# Side-chain swaps in a minibinder against an Azoarcus IclR-like protein

The target is an IclR-like helix-turn-helix domain-containing protein from Azoarcus.

Target sequence: MLLARYEIRNLRRWFDDFDRDILLPILLGEIALHNIGAYENGAGTRKTLDDPDDLCPLKPCNAYSIAAATGLPRETVRRKIVRLIELGWIRKRHNGHLYVTAEAINHFGSILGTRQLSELLTTADRARRLIDK

Starting binder: NEEDEETEEDKKIIKKLLKLLIKMSKGDKKAKKEFYKRAKKLTSKQKVQFLKAAVKENKKMLKKNGGKYNISTFSYLIYIFKAFHFLFYFSN

Modelled complex:
């Protein structure tokens, strides 16, 4: 109950940034996870002179890959990607690669890193006290 | 209070886990395996102590980066949430 309420509150806060379209934050999250996945593979950075953000090259994160990961129809994913680009949260590079923008990282990092991180600590402490009773 | 007191053993355990969290947020697969192996063994008190330490480190990283997130600090932040979910949804 406690942990589920925490997650539902997080979802409600995302609506204003996404035109109340729940698929947009799901797809943005999936794209971000693919972008971060280069660090998880431990291959090190494949930094080149034309990739200053130190993002590792990944398999194309495109409409097909995201549709496969989410189980959504390809055409739906394509339309939502266009909307995410219009909102400024992702950009599409040469050859269709999708990346979260610096604006998205800073904006959503600030939201997560302030109130949501504080609520995480409060929730964890409450859960601990319930277990220890 | 005494229930929240951090022993020297607790400090060592938490410091080790924090180093592993930072490494796995940068893609270190060995650190990822070791992190989850050690995290399974935490008491509920130690879980909260670890999360507090991880949040403090996030504040230090953010301050060093001028109050802004980049991909590295954002990845670390995401891994704090992943660790929270593991500790309270999937671990005893």
């Amino acid at each position: 109950m406690l942990l589920a309420r925490y997650e539902i509150r997080n979802l409600r806060r995302w609506f204003d940034d996404f035109d109340r379209d729940i698929l947009l934050p799901i797809l943005l999250g999936e794209i971000a996870l693919h972008n971060i996945g280069a660090y998880e593979n431990g291959a090190g950075t494949r930094k080149t002179l034309d990739d200053p953000d130190d993002l590792c090259p990944l398999k194309p994160c495109n409409a097909y890959s995201i549709a496969a990961a989410t189980g959504l129809p390809r055409e739906t994913v394509r339309r939502k990607i266009v909307r995410l680009i219009e909102l400024g949260w992702i950009r599409k590079r040469h050859n269709g690669h999708l990346y979260v923008t610096a604006e998205a990282i800073n904006h959503f990092g600030s939201i997560l890193g302030t109130r949501q991180l504080s609520e995480l600590l409060t929730t964890a402490d409450r859960a601990r006290r319930l277990i220890d009773k | 209070n005494e229930e929240d007191e951090e022993t020297e053993e607790d400090k060592k355990i938490i410091k080790k886990l924090l180093k592993l969290l930072i490494k796995m947020s940068k893609g270190d697969k060995k650190a990822k395996k070791e992190f989850y192996k050690r995290a399974k063994k935490l008491t509920s008190k130690q879980k909260v102590q670890f999360l507090k330490a991880a949040v403090k480190e996030n504040k230090k990283m953010l301050k060093k980066n001028g109050g802004k997130y980049n991909i590295s600090t954002f990845s670390y932040l995401i891994y704090i949430f992943k660790a929270f979910h593991f500790l309270f949804y999937f671990s005893n």

All structures and outcomes below are computed with a structural model and, however plausible, have not been checked by experiment.

1. The first candidate, D4L/F74H, is predicted to be deleterious relative to the starting design. Binder Asp4 forms a salt bridge with target Arg128, which leucine can only lie against. In binder helix 4, Phe74 rests on a nonpolar patch of target Ile36, Ile105, Gly109 and Leu112, whereas the smaller, more polar histidine reaches only Ile105. Either loss could explain the result.

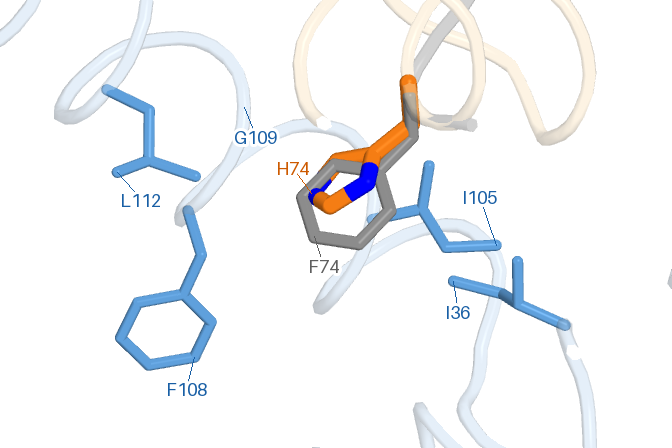
F74H beside target Ile36, Ile105, Phe108, Gly109 and Leu112, with the old side chain in gray, the new one in orange and target residues in blue. Only one of the repeated predictions is pictured each time, with dashes for its possible hydrogen bonds; the text counts only contacts that most of the models share.

2. With K26E/L51N, computed binding goes down. Lys26 in binder helix 1 only grazes target Tyr39, and glutamate there gains a salt bridge with target Arg46. In helix 3, Asn51 keeps the contact that Leu51 makes with target Leu120, but sets a polar amide against a hydrocarbon side chain. That mismatch may outweigh the new ion pair.

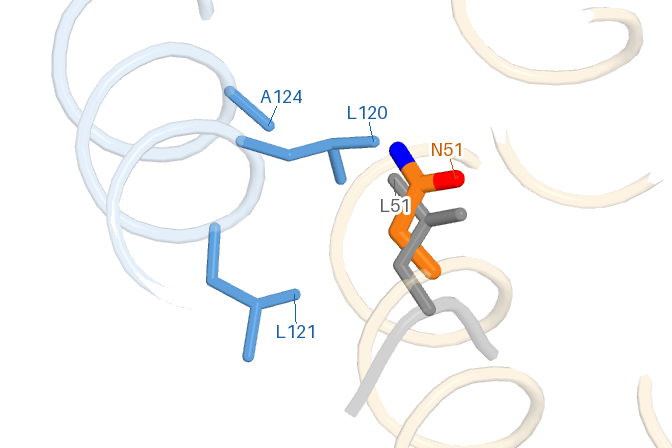
L51N with target Leu120, Leu121 and Ala124.

3. V48H/N58V/Y89T is predicted to be deleterious. Binder Val48 sits against target Ala124 and Arg128; histidine adds Asp125, but nearby binder Ser44 loses Arg128 and its hydrogen bond to Asp132. Threonine is too short to replace binder Tyr89, which lies on target Leu3 and hydrogen-bonds to its backbone. Position 58 is marginal with either residue, so the cost probably arises at 48, 89 or both.

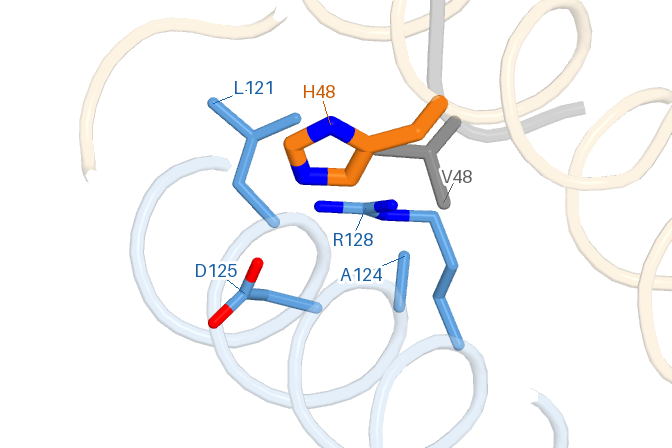
V48H with target Leu121, Ala124, Asp125 and Arg128.

4. Computed binding falls steeply with K26N/G27N/L77F. Binder Asn26 holds no lasting contact, and Asn27 leans on target Glu40 in place of the backbone hydrogen bond between Gly27 and target Tyr39. Leu77 in helix 4 fits against target Gly109, Leu112, Gly113 and Leu117. Phenylalanine gives up Gly109, and binder Phe81 loses Leu112, which suggests crowding, although the lost hydrogen bond may matter too.

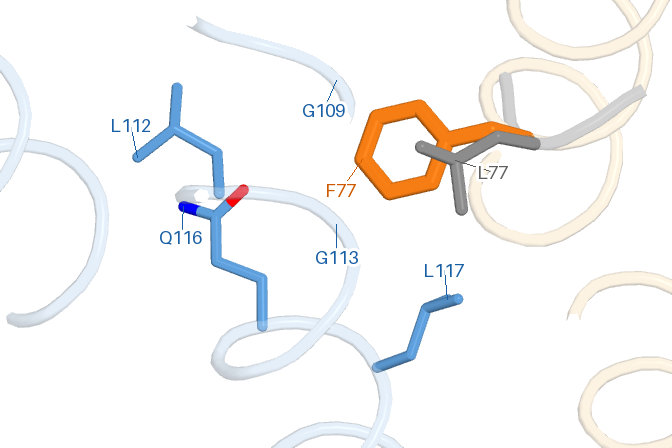
L77F with target Gly109, Leu112, Gly113, Gln116 and Leu117.

5. L77F/F84W/Y89F is predicted to be strongly deleterious. The model cannot place this binder reliably, so its new contacts are unknown. The swaps enlarge binder Leu77, enlarge Phe84 where it nestles among target Leu3, Tyr6, Leu120, Thr123 and Ala124, and remove the hydroxyl of Tyr89. Added bulk on the binding face of helix 4 is a plausible cause.

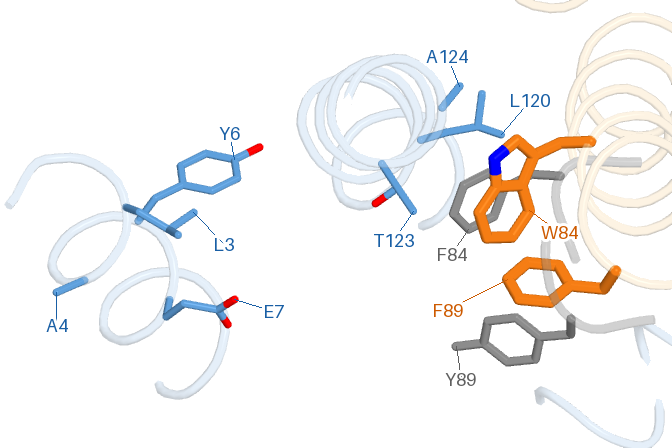
F84W and Y89F with target Leu3, Ala4, Tyr6, Glu7, Leu120, Thr123 and Ala124.

6. S44F/V48I lowers computed binding. Binder Phe44 spreads over target Ala127, Arg128 and Ile131 but forfeits the serine's hydrogen bond to Asp132, while Ile48 keeps the valine's partners. Binder Lys52 gains a salt bridge with target Asp125, yet Phe84 loses Thr123 and Ala124, and Phe88 loses Ala127. Extra bulk on helix 3 may be displacing these helix 4 rings.

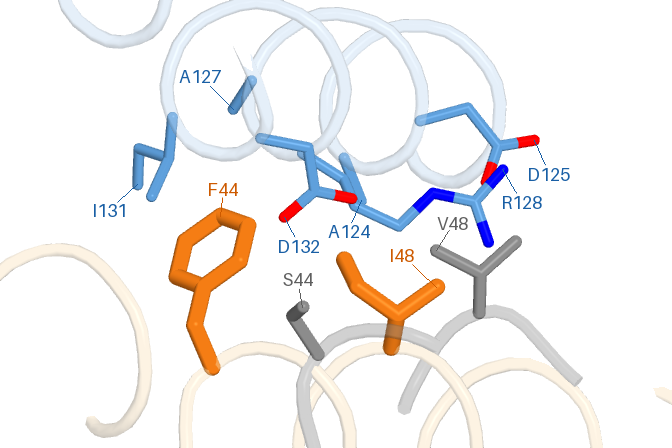
S44F and V48I with target Ala124, Asp125, Ala127, Arg128, Ile131 and Asp132.

7. For S25I/K52A/F84W, the predicted effect is strongly deleterious. Binder Ser25 and Lys52 have only faint contacts to lose. Trp84 gains a hydrogen bond to the backbone of target Leu120 but no longer meets Tyr6 or Ala124. Farther along the interface, binder Ile71 loses target Tyr39 and Tyr79 loses Glu40. An oversized indole may shift the whole helix, an inference consistent with candidate 5, though neither tests it alone.

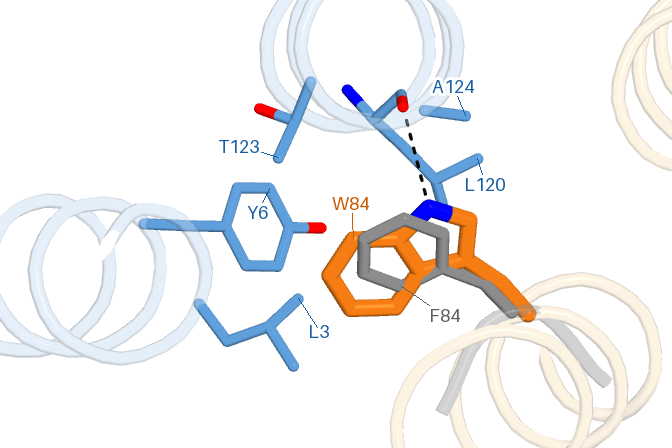
F84W with target Leu3, Tyr6, Leu120, Thr123 and Ala124.

8. Computed binding goes down with N58I/F74V/Y89D. Binder position 58 stays peripheral. Val74 merely brushes target Ile105 and Gly109, leaving much of the phenylalanine's patch uncovered, and Asp89 abandons target Leu3. A new hydrogen bond from binder Ser72 to target Tyr39 does not appear to compensate for removing both aromatic rings.

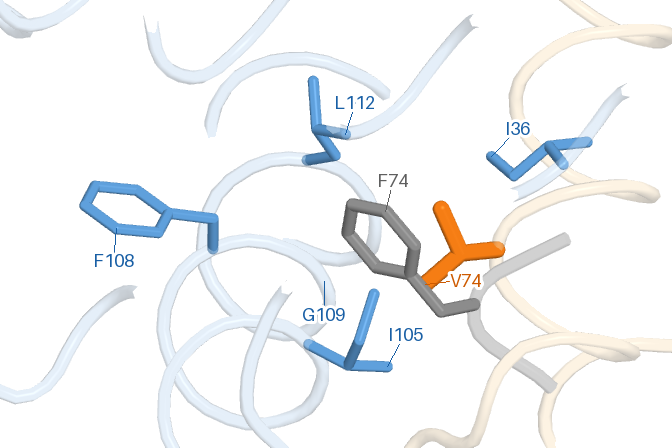
F74V with target Ile36, Ile105, Phe108, Gly109 and Leu112.

9. S72A/Y79H is predicted to be beneficial, and this candidate becomes the incumbent. Binder Ser72 has no persistent partner, whereas alanine settles against the ring of target Tyr39. His79 preserves the tyrosine's hydrogen bond to target Glu40 with a smaller side chain. Binder Ser75 also gains Tyr39, Ile71 gains Ile36, and Lys52 gains Leu121. Helix 4 may seat more closely, but the credit cannot be divided between the swaps.

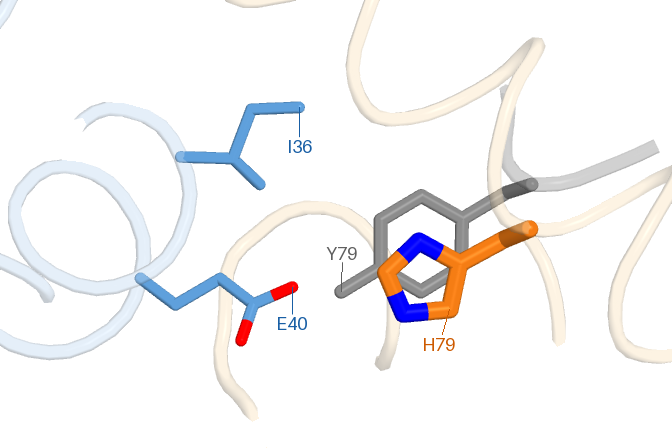
Y79H with target Ile36 and Glu40.

10. Against the new incumbent, K64A/Y69P/F90Y brings a large drop in computed binding. Binder positions 64 and 90 stay clear of the target. Tyr69, in the loop before helix 4, covers target Ile105, Gly109 and Ser110 and makes a backbone hydrogen bond to Asn106. Proline, which has no backbone NH, loses that bond and Ser110. Binder Lys68 also leaves Asn106, and Ala72 and Ser75 leave Tyr39, pointing to a disturbed loop.

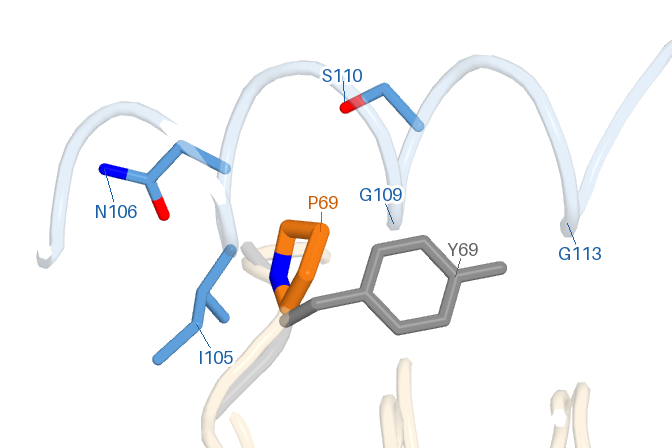
Y69P with target Ile105, Asn106, Gly109, Ser110 and Gly113.

11. E6M/Y69P is predicted to be strongly deleterious. Binder position 6 makes no sustained contact with either residue. Pro69 touches only target Asn106 and Gly109, without the hydrogen bond, while binder Lys68 loses Asn106 and Ile71 loses Tyr39. The resemblance to candidate 10 implicates the proline.

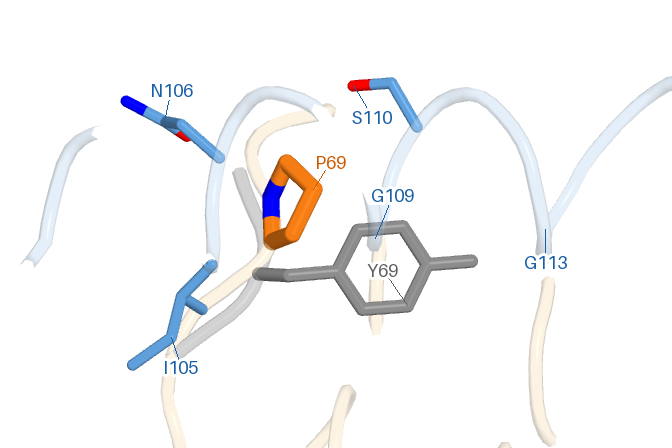
Y69P with target Ile105, Asn106, Gly109, Ser110 and Gly113.

12. With K11E/Y69P, computed binding goes down, though less steeply. The charge reversal in binder helix 1 lies away from the interface. Pro69 again meets only target Asn106 and Gly109, binder Lys68 again releases Asn106, and Ala72 loses Tyr39. The contacts do not explain the milder penalty.

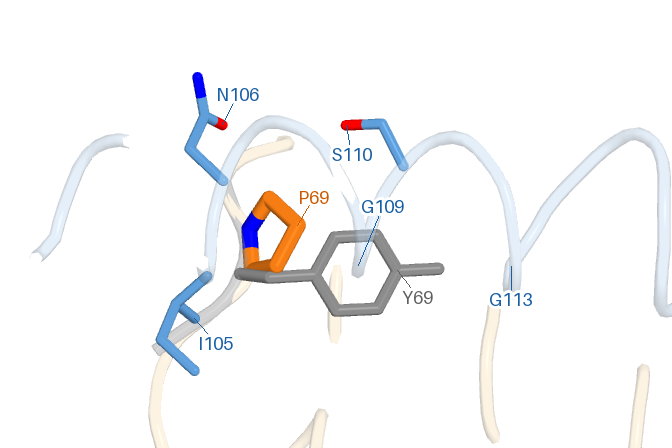
Y69P with target Ile105, Asn106, Gly109, Ser110 and Gly113.

13. V55A/Y69P is predicted to be neutral, and the incumbent stays. Binder Val55 in helix 3 touches target Leu117 and Leu121, and alanine keeps only Leu117. Pro69 still lacks the bond to target Asn106, but binder Ser75 gains a hydrogen bond to Glu40. Given the other proline candidates, the smaller residue at 55 may offset a penalty at 69, although this is not established.

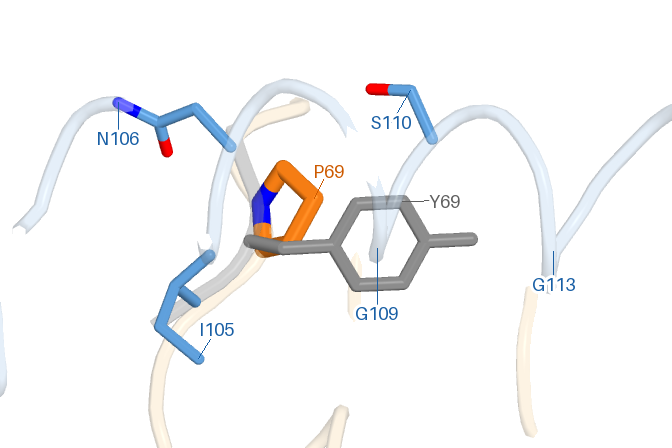
Y69P with target Ile105, Asn106, Gly109, Ser110 and Gly113.

14. S75A/Y89F reduces computed binding. Each swap deletes a binder hydroxyl. Ala75 loses the serine's contact with target Tyr39. Phe89 stays against target Leu3 and Glu7 but cannot form the hydrogen bond that Tyr89 makes to Glu7 in the incumbent. Both small polar groups may be useful, though their effects are not separated.

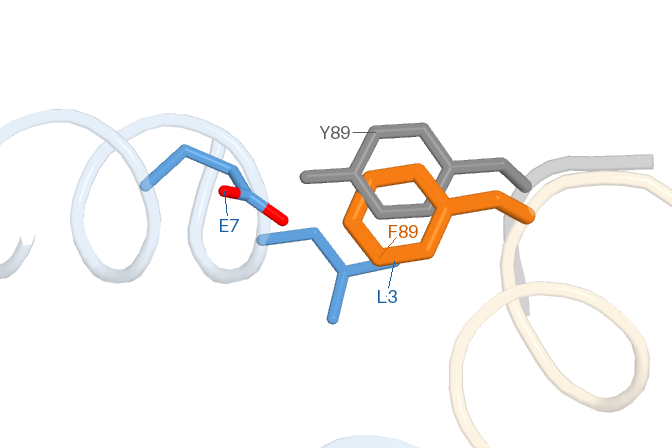
Y89F with target Leu3 and Glu7.

15. Computed binding goes up with V55A/L62V/L77I, which becomes the incumbent. Binder Ala55 keeps target Leu117 and gives up Leu121, position 62 remains off the interface, and Ile77 retains only Leu112 of the leucine's partners. Binder Tyr69 gains a hydrogen bond to the backbone of target Gly109. Contacts otherwise thin out, including that of Ala72 with Tyr39, so they explain the gain poorly. Relief of crowding is possible and would fit candidate 13.

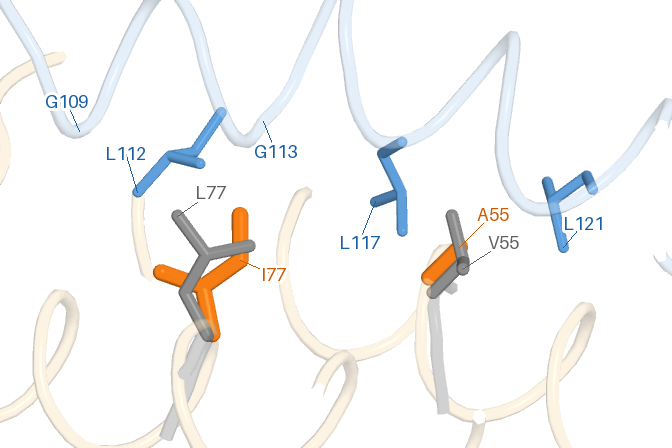
L77I and V55A with target Gly109, Leu112, Gly113, Leu117 and Leu121.

16. I71D/F74L/H79F is predicted to be strongly deleterious. Binder Ile71 lies among target Ile36, Tyr39 and Leu49; aspartate hydrogen-bonds to Tyr39 but leaves the aliphatic residues. Leu74 reaches only target Ile105, and Phe79 rests against Tyr39 and Glu40 without the histidine's hydrogen bond. Binder Tyr69 also loses its bond to Gly109. Placing a charge at a nonpolar site while losing cover and hydrogen bonds probably compounds the damage.

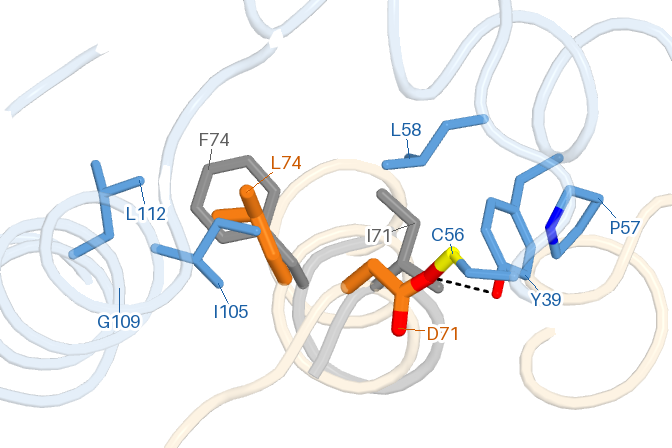
I71D and F74L with target Tyr39, Cys56, Pro57, Leu58, Ile105, Gly109 and Leu112.

17. K68L/A72I sends computed binding sharply down. Binder Leu68 keeps little of the lysine's contact with the polar target residue Asn106. Ile72 engages target Tyr39 more fully than alanine does, but binder Ser75 loses Tyr39, and Phe74 loses Ile36 and Leu112. The branched side chain may wedge helix 4 out of position, though the swap at 68 could also contribute.

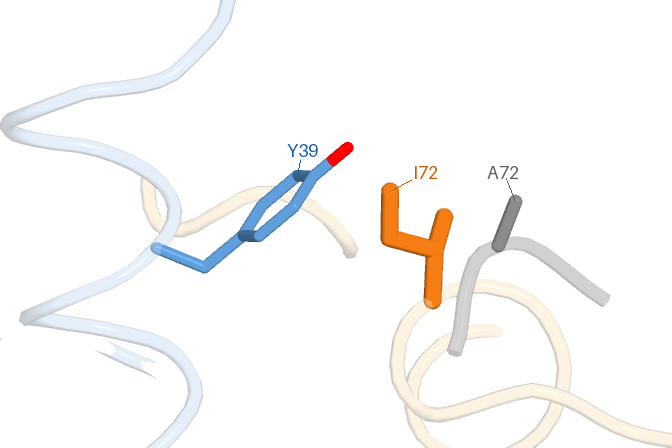
A72I with target Tyr39.

The best design overall is candidate 15, which carries V55A/L62V/S72A/L77I/Y79H. It is predicted to bind far better than the starting design, and its interface is modelled with confidence.

Final binder: NEEDEETEEDKKIIKKLLKLLIKMSKGDKKAKKEFYKRAKKLTSKQKVQFLKAAAKENKKMVKKNGGKYNIATFSYIIHIFKAFHFLFYFSN

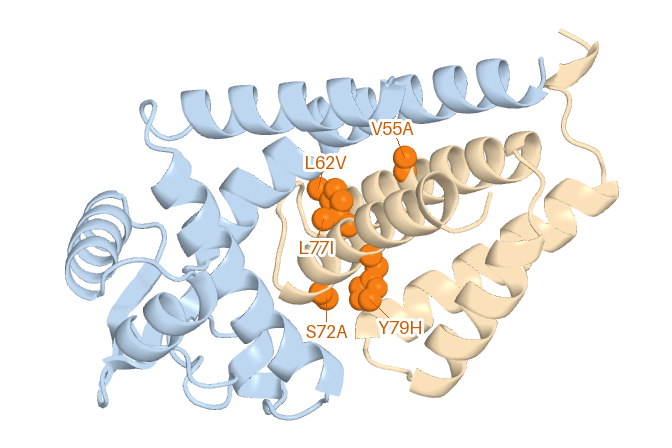
The final complex, with the target in pale blue, the binder in pale orange and side chains that differ from the start as orange spheres.

The predictions favor a closely fitted nonpolar face on binder helix 4, with the caveat that every swap was tested in combination. Ile71 covers target Ile36, Tyr39 and Leu49. Phenylalanine suits position 74, over Ile36, Ile105, Gly109 and Leu112, and position 84, among Tyr6, Leu120, Thr123 and Ala124. Phe81 and Phe88, never varied, extend this face from target Leu112 to Ala127. On helix 3, aliphatic Val48 and Leu51 meet target Ala124 and Leu120. Modest size is favored at the remaining close positions, with alanine at 55 and 72 and isoleucine at 77.

Polar contacts frame this surface in the model. Binder Asp4 pairs with target Arg128 and Arg129, and Ser44 bonds to Asp132. Lys68 and Tyr69 hold the region of target Asn106 and Gly109, Ser75 meets Tyr39, His79 bonds to Glu40, and Tyr89 bonds to Glu7 and the backbone of Leu3.

The predictions argue against extra bulk at binder positions 44, 48, 72, 77 and 84, smaller residues at 74, polar ones at 51 and 71, and replacement of Tyr89. Proline at 69 is neutral at best. A new contact is a poor guide by itself: the predictions favor side chains that fit while leaving the main aromatic contacts and hydrogen bonds in place.